# Editing a minibinder against a Schekmanbacteria protein

The starting design is a 94-residue minibinder. It lays its second helix across a largely hydrophobic patch of the target, flanked by a short strand and its third helix. The target is a pyridoxamine 5'-phosphate oxidase N-terminal domain-containing protein from Candidatus Schekmanbacteria.

Target: MASDDNKRVGFNKEQQVNRPRVAKLLKWEAEKAVAEYLAKHHFLVLGTCEDNIPRTTVLAYASRGTTIYVFTGYTKTVKSIETNPNVSLGIYTELPYHPVQGVNYRGRAEILRQNNPEFVEGWKVFCENPTLSREEPWANMEFLKKMPRGALLLKIIADNVALHDQSREDALVVVWSKED

Starting design: MSEMAKILLEVLEIVKERFKPFIDILKEFGESGKKVEYLGEELSGSELAEEVERYLEFMKFAAFEGGLEQFLEVFEQLVDFAKEVNDKIKEAKK

Co-folded model of the target and the binder:
């Protein structure tokens, strides 16, 4: 019984002062770790850049593997992507004892309008997001038919992802790169 | 349901009431048989009235899932739609 406080010592007494060491993983192992982290979270901060001016936007998302889908309207963020499809995004875990956990993700965004054949598939992925209201039937095809033509999906494909996870025993960072 | 979502749904009811006359105008235009172009499609007045209803549904989604910023962004898109279409139906009536 007296050891309950001791069960938290590893997180409360982070002894390794921010010394990220990249995990020596096979590409598929890194991809799996990234995909699992993305699947556990439901909000991201999307970074876009137009005319050398960076902007951020907080957005709900769903993922399949390392690919991210966002449902949105024709916003200033989407207009920026039309001129510059290069994007970055961050996702983080807010933990009470300051272990760093999150992703830095760089990639490209594709705009899927409702007439794109890929839209229905992306919508099905987005509807798997568990934070969508269960009291309203948003996650079905009938709802999609009620959306205006200006409602669209962003499909974001990763070029490079760094998963920071100070709770890992083998390393502090997992890196996945599309070109590996 | 969050307190913010409750407030936004109340605002949405006001928006719906304020857009009823415009919906009526679009339906009346639909009786003419004329169409106007919107986002690369030729739409009747009835289809345009449906598009208003779809924007209102999108605002409802934003109230539940997106919060104030996204709710206002969708409302802005509805207003932009209405301005563009109103100009086009005036031209079509000439």
């Amino acid at each position: 019984m007296a050891s309950d406080d001791n069960k938290r010592v590893g997180f409360n007494k982070e002894q390794q002062v921010n010394r990220p060491r990249v995990a020596k993983l096979l590409k598929w192992e890194a991809e799996k770790a990234v995909a699992e982290y993305l699947a556990k979270h439901h909000f991201l901060v999307l970074g876009t850049c137009e005319d050398n001016i960076p902007r951020t936007t907080v957005l709900a998302y769903a993922s399949r593997g390392t690919t991210i889908y966002v449902f949105t309207g024709y916003t200033k963020t989407v207009k920026s992507i039309e001129t510059n499809p290069n994007v970055s995004l961050g996702i983080y875990t807010e933990l009470p004892y300051h272990p760093v956990q999150g992703v830095n993700y760089r990639g490209r965004a594709e705009i899927l309008r409702q007439n794109n054949p890929e839209f229905v598939e992306g919508w099905k992925v987005f509807c798997e997001n568990p934070t969508l209201s269960r009291e309203e039937p948003w996650a079905n095809m009938e709802f999609l038919k009620k959306m205006p033509r200006g409602a669209l999906l962003l499909k974001i494909i990763a070029d490079n992802v760094a998963l920071h996870d100070q709770s890992r025993e083998d390393a502090l960072v997992v890196v996945w790169s599309k070109e590996d | 349901m969050s307190e913010m979502a409750k407030i936004l749904l109340e605002v949405l009811e006001i928006v719906k009431e304020r857009f009823k006359p415009f919906i009526d105008i679009l339906k009346e235009f639909g009786e003419s048989g004329k169409k106007v172009e919107y986002l690369g499609e030729e739409l009747s007045g009835s289809e345009l009235a449906e598009e208003v209803e779809r924007y209102l549904e999108f605002m409802k989604f934003a109230a539940f899932e997106g919060g104030l910023e996204q709710f206002l962004e969708v409302f802005e898109q509805l207003v932009d739609f209405a301005k563009e279409v109103n100009d086009k139906i005036k031209e079509a009536k000439k």

The structures and binding effects below may be plausible, but all are computed, not measured. Each mutant is built on, and compared with, the best design so far, called the current lead.

## 1. L39→Q, E57→V and F61→M

Binder L39 rests against target R149, binder E57 against target K146 and M147, and binder F61 among the target's aromatic F71, W138 and F143. The calculation strongly disfavors this mutant and cannot place it reliably. Losing the ring may matter, but the edits cannot be separated.

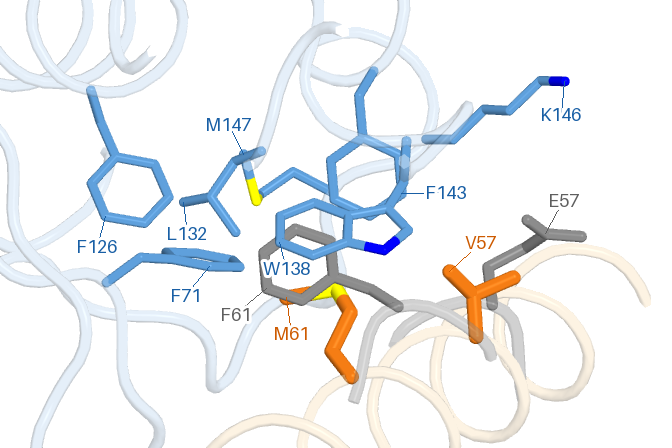
F61→M and E57→V, with old side chains gray, new ones orange and target residues, including F71, W138 and M147, blue. Only one of the repeated predictions is pictured each time, with dashes for its possible hydrogen bonds; the text goes by what most predictions agree on, which may be fewer bonds.

## 2. L43→V

Binder L43, on the second strand, leans on target R149. Valine comes out behind in the prediction, with no dependable pose. It may be too short to support the arginine.

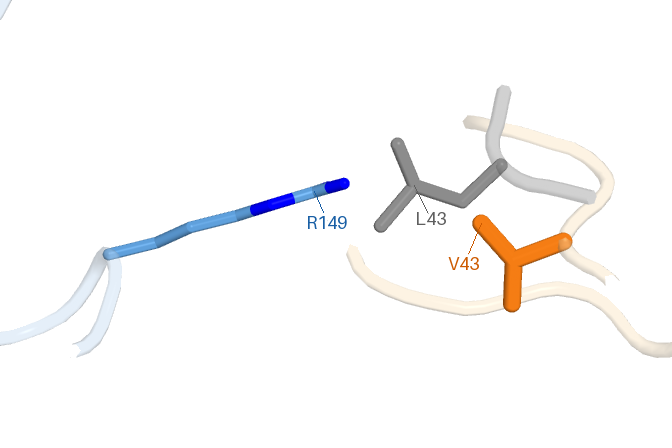
L43→V beside target R149.

## 3. F61→P

This edit changes only the binder ring that meets target F71, W138 and F143. It is computed to be unfavorable, and the docking becomes uncertain. Proline removes the aromatic surface and probably disturbs the helix too.

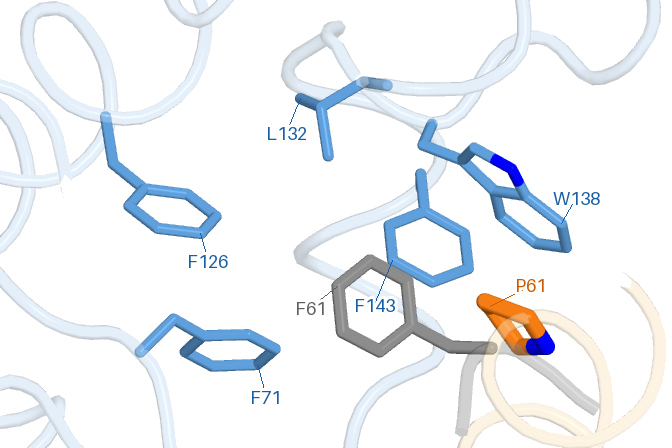
F61→P overlaid on the earlier pose, near target F71, W138 and F143.

## 4. F58→N

Binder F58 sits among target F71, G73, M147, P148 and A151. The mutant falls far behind in the prediction, without a trustworthy pose. A small amide is likely a poor filler for this greasy pocket.

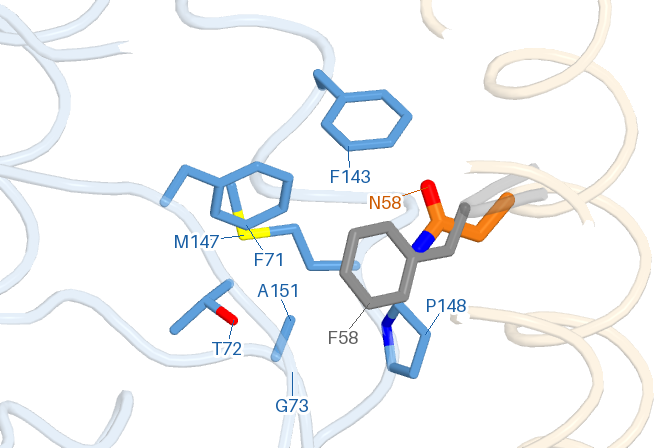
F58→N amid target F71, M147, P148 and A151.

## 5. E41→Q, E51→Q and F61→M

Binder E41 and E51 both form salt bridges with target R149, while binder F61 meets the target's aromatic cluster. Together the edits are computed to be highly unfavorable, and no clear binding mode emerges. Glutamine cannot balance the arginine's charge, though the lost ring could also be responsible.

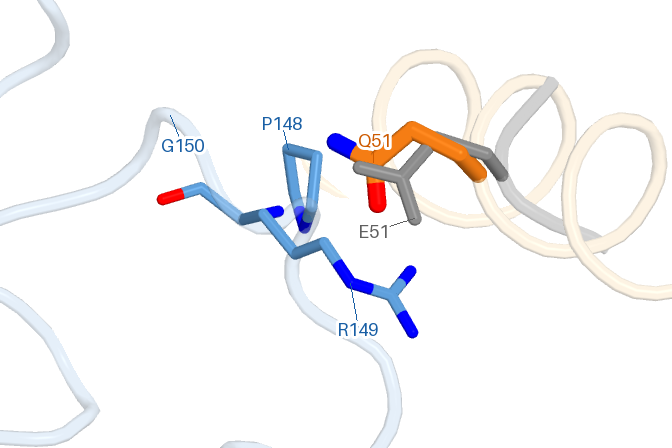
E51→Q overlaid on the earlier pose, beside target P148, R149 and G150.

## 6. Q77→S

Binder Q77, on the third helix, touches target G73 and hydrogen-bonds to the backbone of target Y74. The calculation favors serine, and this mutant becomes the current lead.

S77 only grazes the target loop, but binder Q70 gains a hydrogen bond to the backbone of target F71. A smaller side chain may let the helix settle better.

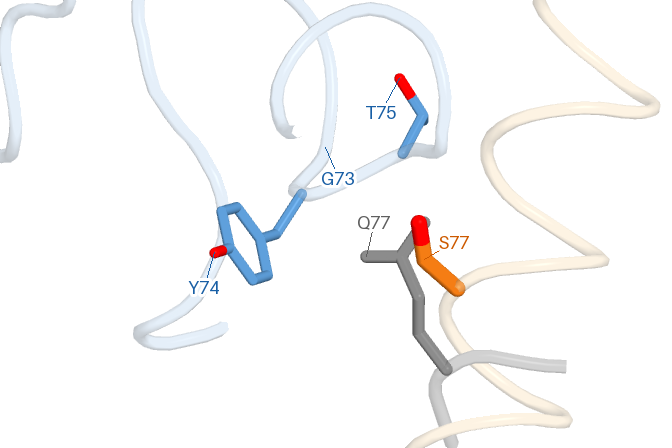
Q77→S beside target G73, Y74 and T75.

## 7. R54→Y, F58→A and E73→M

Binder R54 lies along target K146, M147 and P148, near the like charge of target R149. Binder F58 fills its pocket, and binder E73 touches target T75. This combination comes out far behind in the prediction.

The binder shifts: Y54 keeps only target P148, A58 hardly reaches the target, and M73 finds no lasting partner. The emptied pocket is a plausible cause, though not an isolated one.

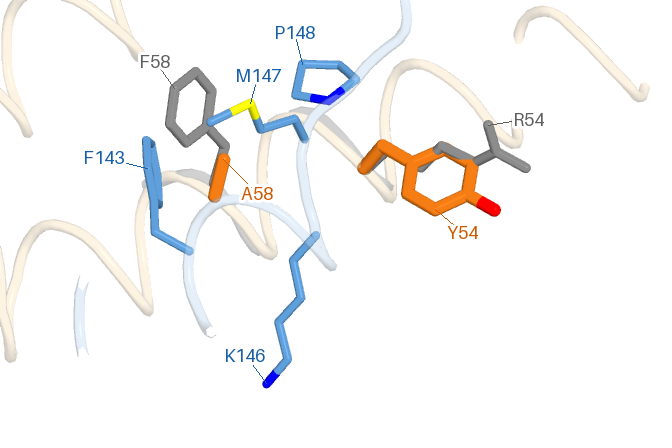
F58→A and R54→Y, with the old binder overlaid on the new pose, near target F143, M147 and P148.

## 8. G66→L

Binder G66, in the loop between the second and third helices, just brushes target F43 and A60. Leucine is heavily disfavored by the calculation, which finds no convincing pose. There may be no room for it, or the turn may need glycine's flexibility.

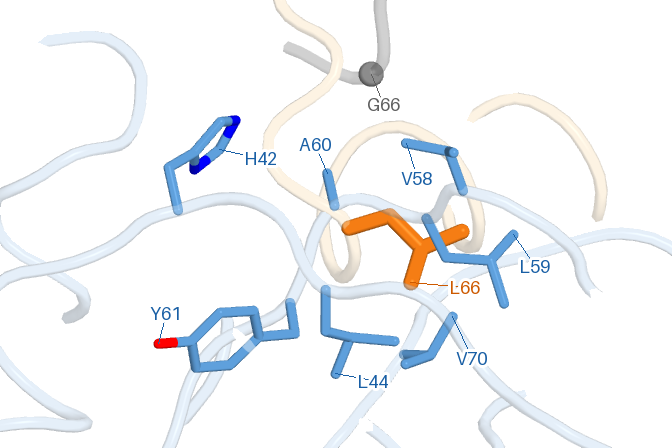
G66→L overlaid on the earlier pose, near target H42, L59 and A60.

## 9. I14→V, R54→K and E65→I

Binder I14 has no steady target contact, and binder R54 lines the target's K146–P148 stretch. Binder E65 touches target L132 and hydrogen-bonds with target H42, S133 and W138. The prediction is about level, so the current lead stays.

K54 reproduces the arginine's contacts, while I65 keeps L132 but loses the hydrogen bonds. Those bonds appear dispensable, unless another change compensates.

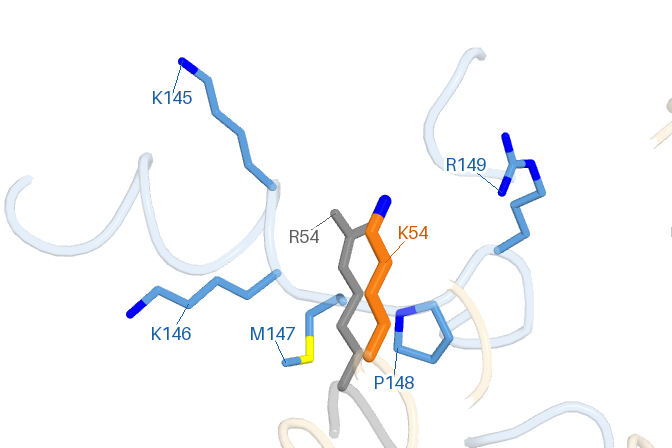
R54→K along target K146, M147, P148 and R149.

## 10. Q70→M

Binder Q70 touches target L59 and hydrogen-bonds to the backbone of target F71. The edit is computed to be roughly neutral and is not kept. M70 rests against F71, perhaps making up in nonpolar contact for the lost bond.

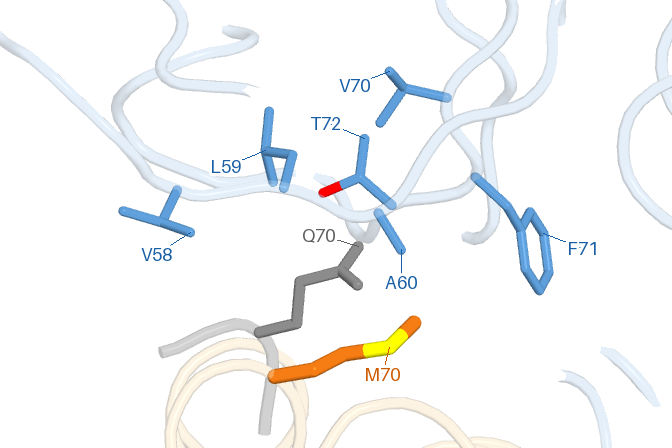
Q70→M near target L59, A60 and F71.

## 11. E51→L, F58→L and E65→D

Binder E51 pairs with target R149, binder F58 occupies the pocket beside target P148, and binder E65 bonds to target S133 and W138. The calculation disfavors the trio by a wide margin and leaves the pose unresolved. Losing a salt bridge or shrinking the pocket residue could each explain this.

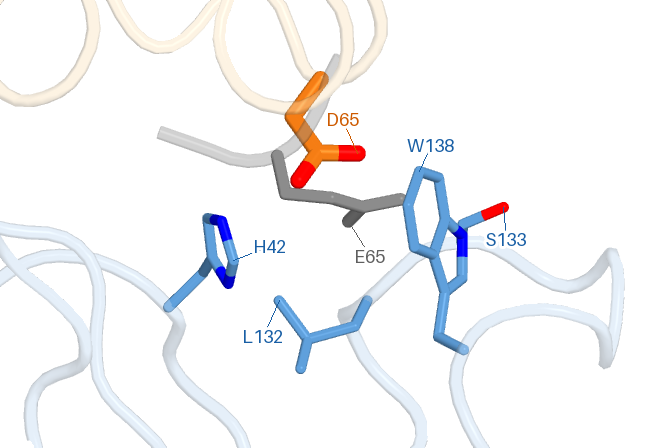
E65→D overlaid on the earlier pose, near target H42, L132, S133 and W138.

## 12. R54→W

Binder R54 runs alongside target K146, M147 and P148. Tryptophan comes out far behind in the prediction, with no credible placement. Since lysine is tolerated and the tyrosine-containing mutant also fares badly, this spot probably suits a slender, flexible side chain.

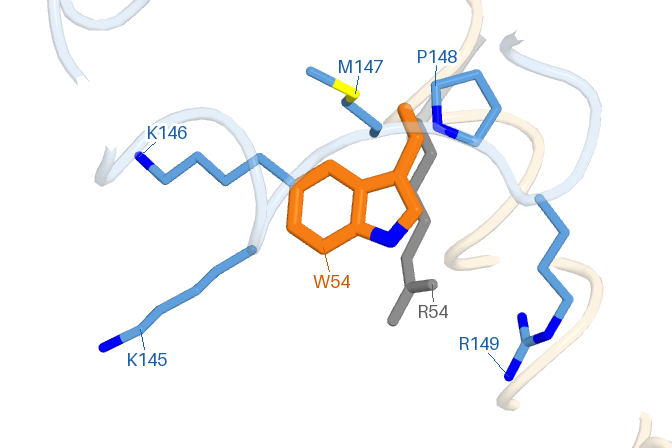
R54→W beside target K146, M147, P148 and R149.

## 13. F58→Y

This edit adds a hydroxyl to the binder ring lying between target F71 and P148. It is computed to be unfavorable.

Y58 hydrogen-bonds to the backbone of target G73 but loses touch with target F71, and binder Q70 loses its bond to F71 as well. The hydroxyl seems to cost more in fit than it returns.

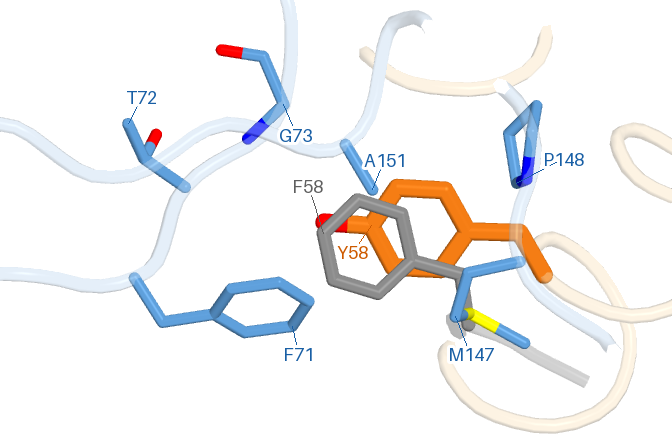
F58→Y amid target F71, G73, M147 and P148.

## 14. F64→N, E65→I and L72→M

In the current lead, binder F64 and L72 make no steady target contact, while binder E65 bonds to target H42, S133 and W138. The mutant comes out ahead in the prediction, and all three edits are carried forward.

N64 meets target W138, I65 nestles against target F71 and L132, and M72 makes no lasting contact. Binder F58 also gains target F143, and binder A62 reaches target F71. Better hydrophobic packing may explain the gain, but no single edit earns the credit, especially as E65→I also appears in a neutral mutant.

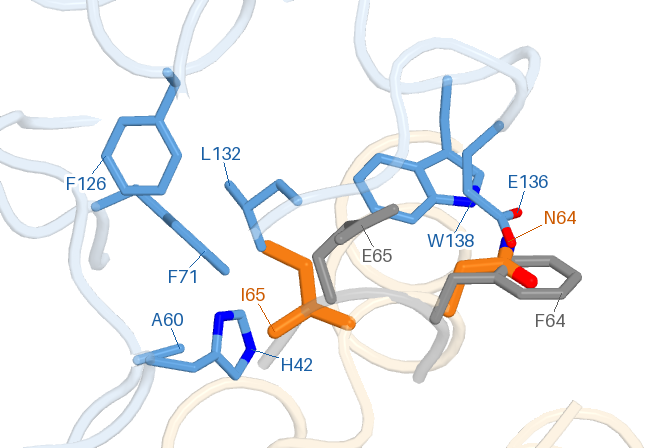
E65→I and F64→N near target F71, L132 and W138.

## 15. Y38→F, L43→V and E73→M

Binder Y38 skims target R149 and G150, and binder L43 supports R149. Binder E73 touches target T75 and hydrogen-bonds to target T72. The calculation disfavors this set.

F38 and V43 only graze R149, while M73 lies against target L59 and T75 without the hydrogen bond. L43→V is also unfavorable alone, making it a likely contributor.

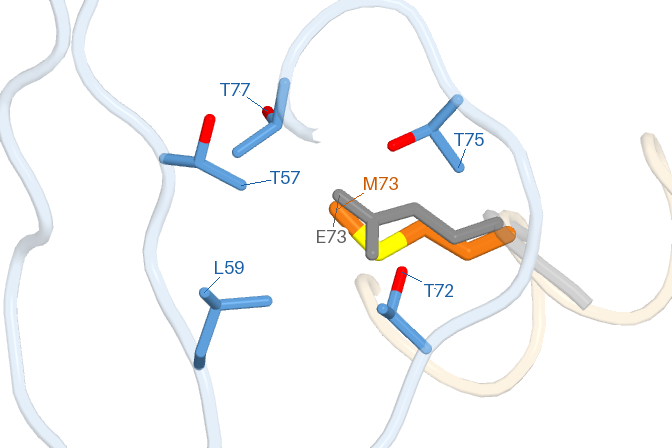
E73→M near target L59, T72 and T75.

## 16. S77→Y

Binder S77 now hydrogen-bonds to the backbone of target Y74. Tyrosine is computed to be very unfavorable.

Y77 presses against target Y74 and G150 without that bond, and binder A62 loses target F71. Bulk here may prop the binder away, consistent with serine outperforming glutamine.

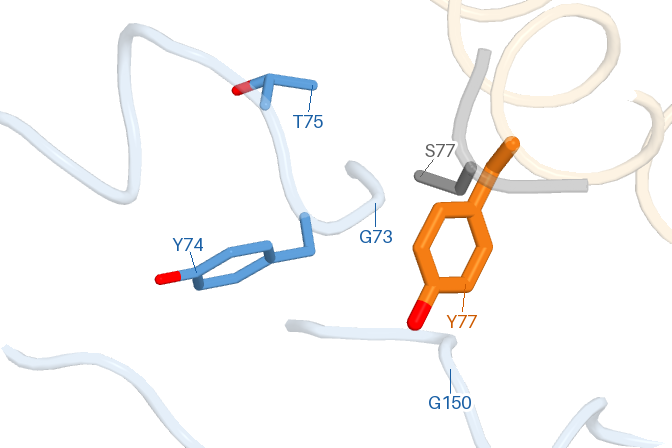
S77→Y beside target G73, Y74, T75 and G150.

## 17. G67→T

Binder G67, in the loop before the third helix, makes only glancing contact with target F43. Threonine is favored by the calculation and joins the current lead.

T67 fits against target F43, V58 and L59 and hydrogen-bonds to the V58 backbone. It apparently fills vacant space while satisfying a polar group on the target's strand.

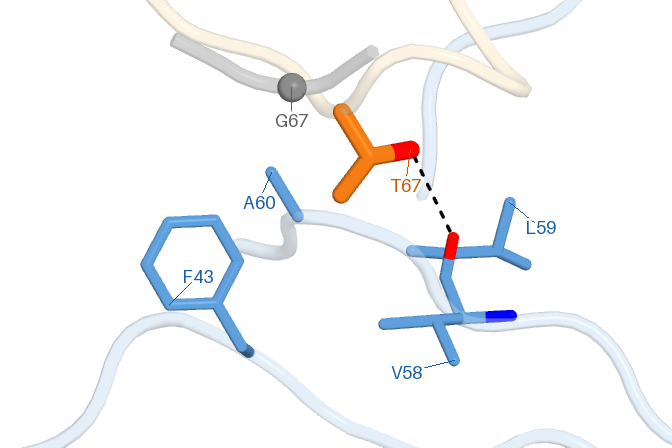
G67→T near target F43, V58, L59 and A60.

## What this target wants

The best design overall carries F64→N, E65→I, G67→T, L72→M and Q77→S. It comes out far ahead of the start in the prediction, with a confidently modelled interface.

Final design: MSEMAKILLEVLEIVKERFKPFIDILKEFGESGKKVEYLGEELSGSELAEEVERYLEFMKFAANIGTLEQFMEVFESLVDFAKEVNDKIKEAKK

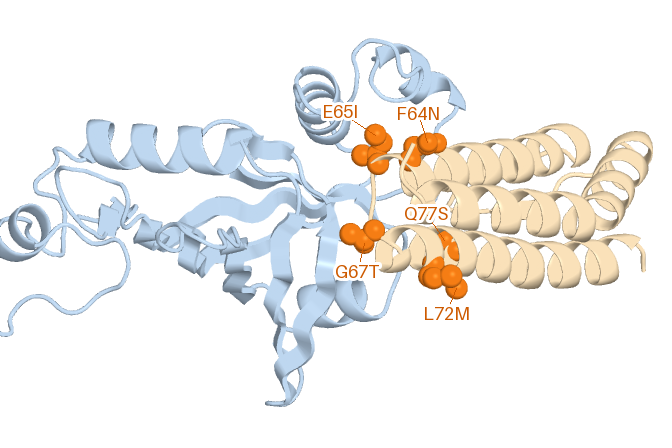
The final complex, with the target pale blue, the binder pale orange and changed side chains as orange spheres.

The predictions favor a hydrophobic center, with binder F58 against target F71, M147 and P148, and binder F61 among the target's aromatic rings. At the edge, they favor keeping binder E41, E51 and L43 around target R149, although the glutamates are tested only alongside other edits. Binder position 54 suits a long, flexible arginine or lysine.

Further along the binder, the calculations favor glycine at 66, threonine at 67 and a small serine at 77, where the side chain can reach the target's backbone. N64 and I65 are supported only as a group with M72, and position 70 accepts glutamine or methionine.

The predictions argue against shrinking F58 or making it more polar, putting proline at 61, shortening L43, and adding bulk at binder positions 54, 66 or 77.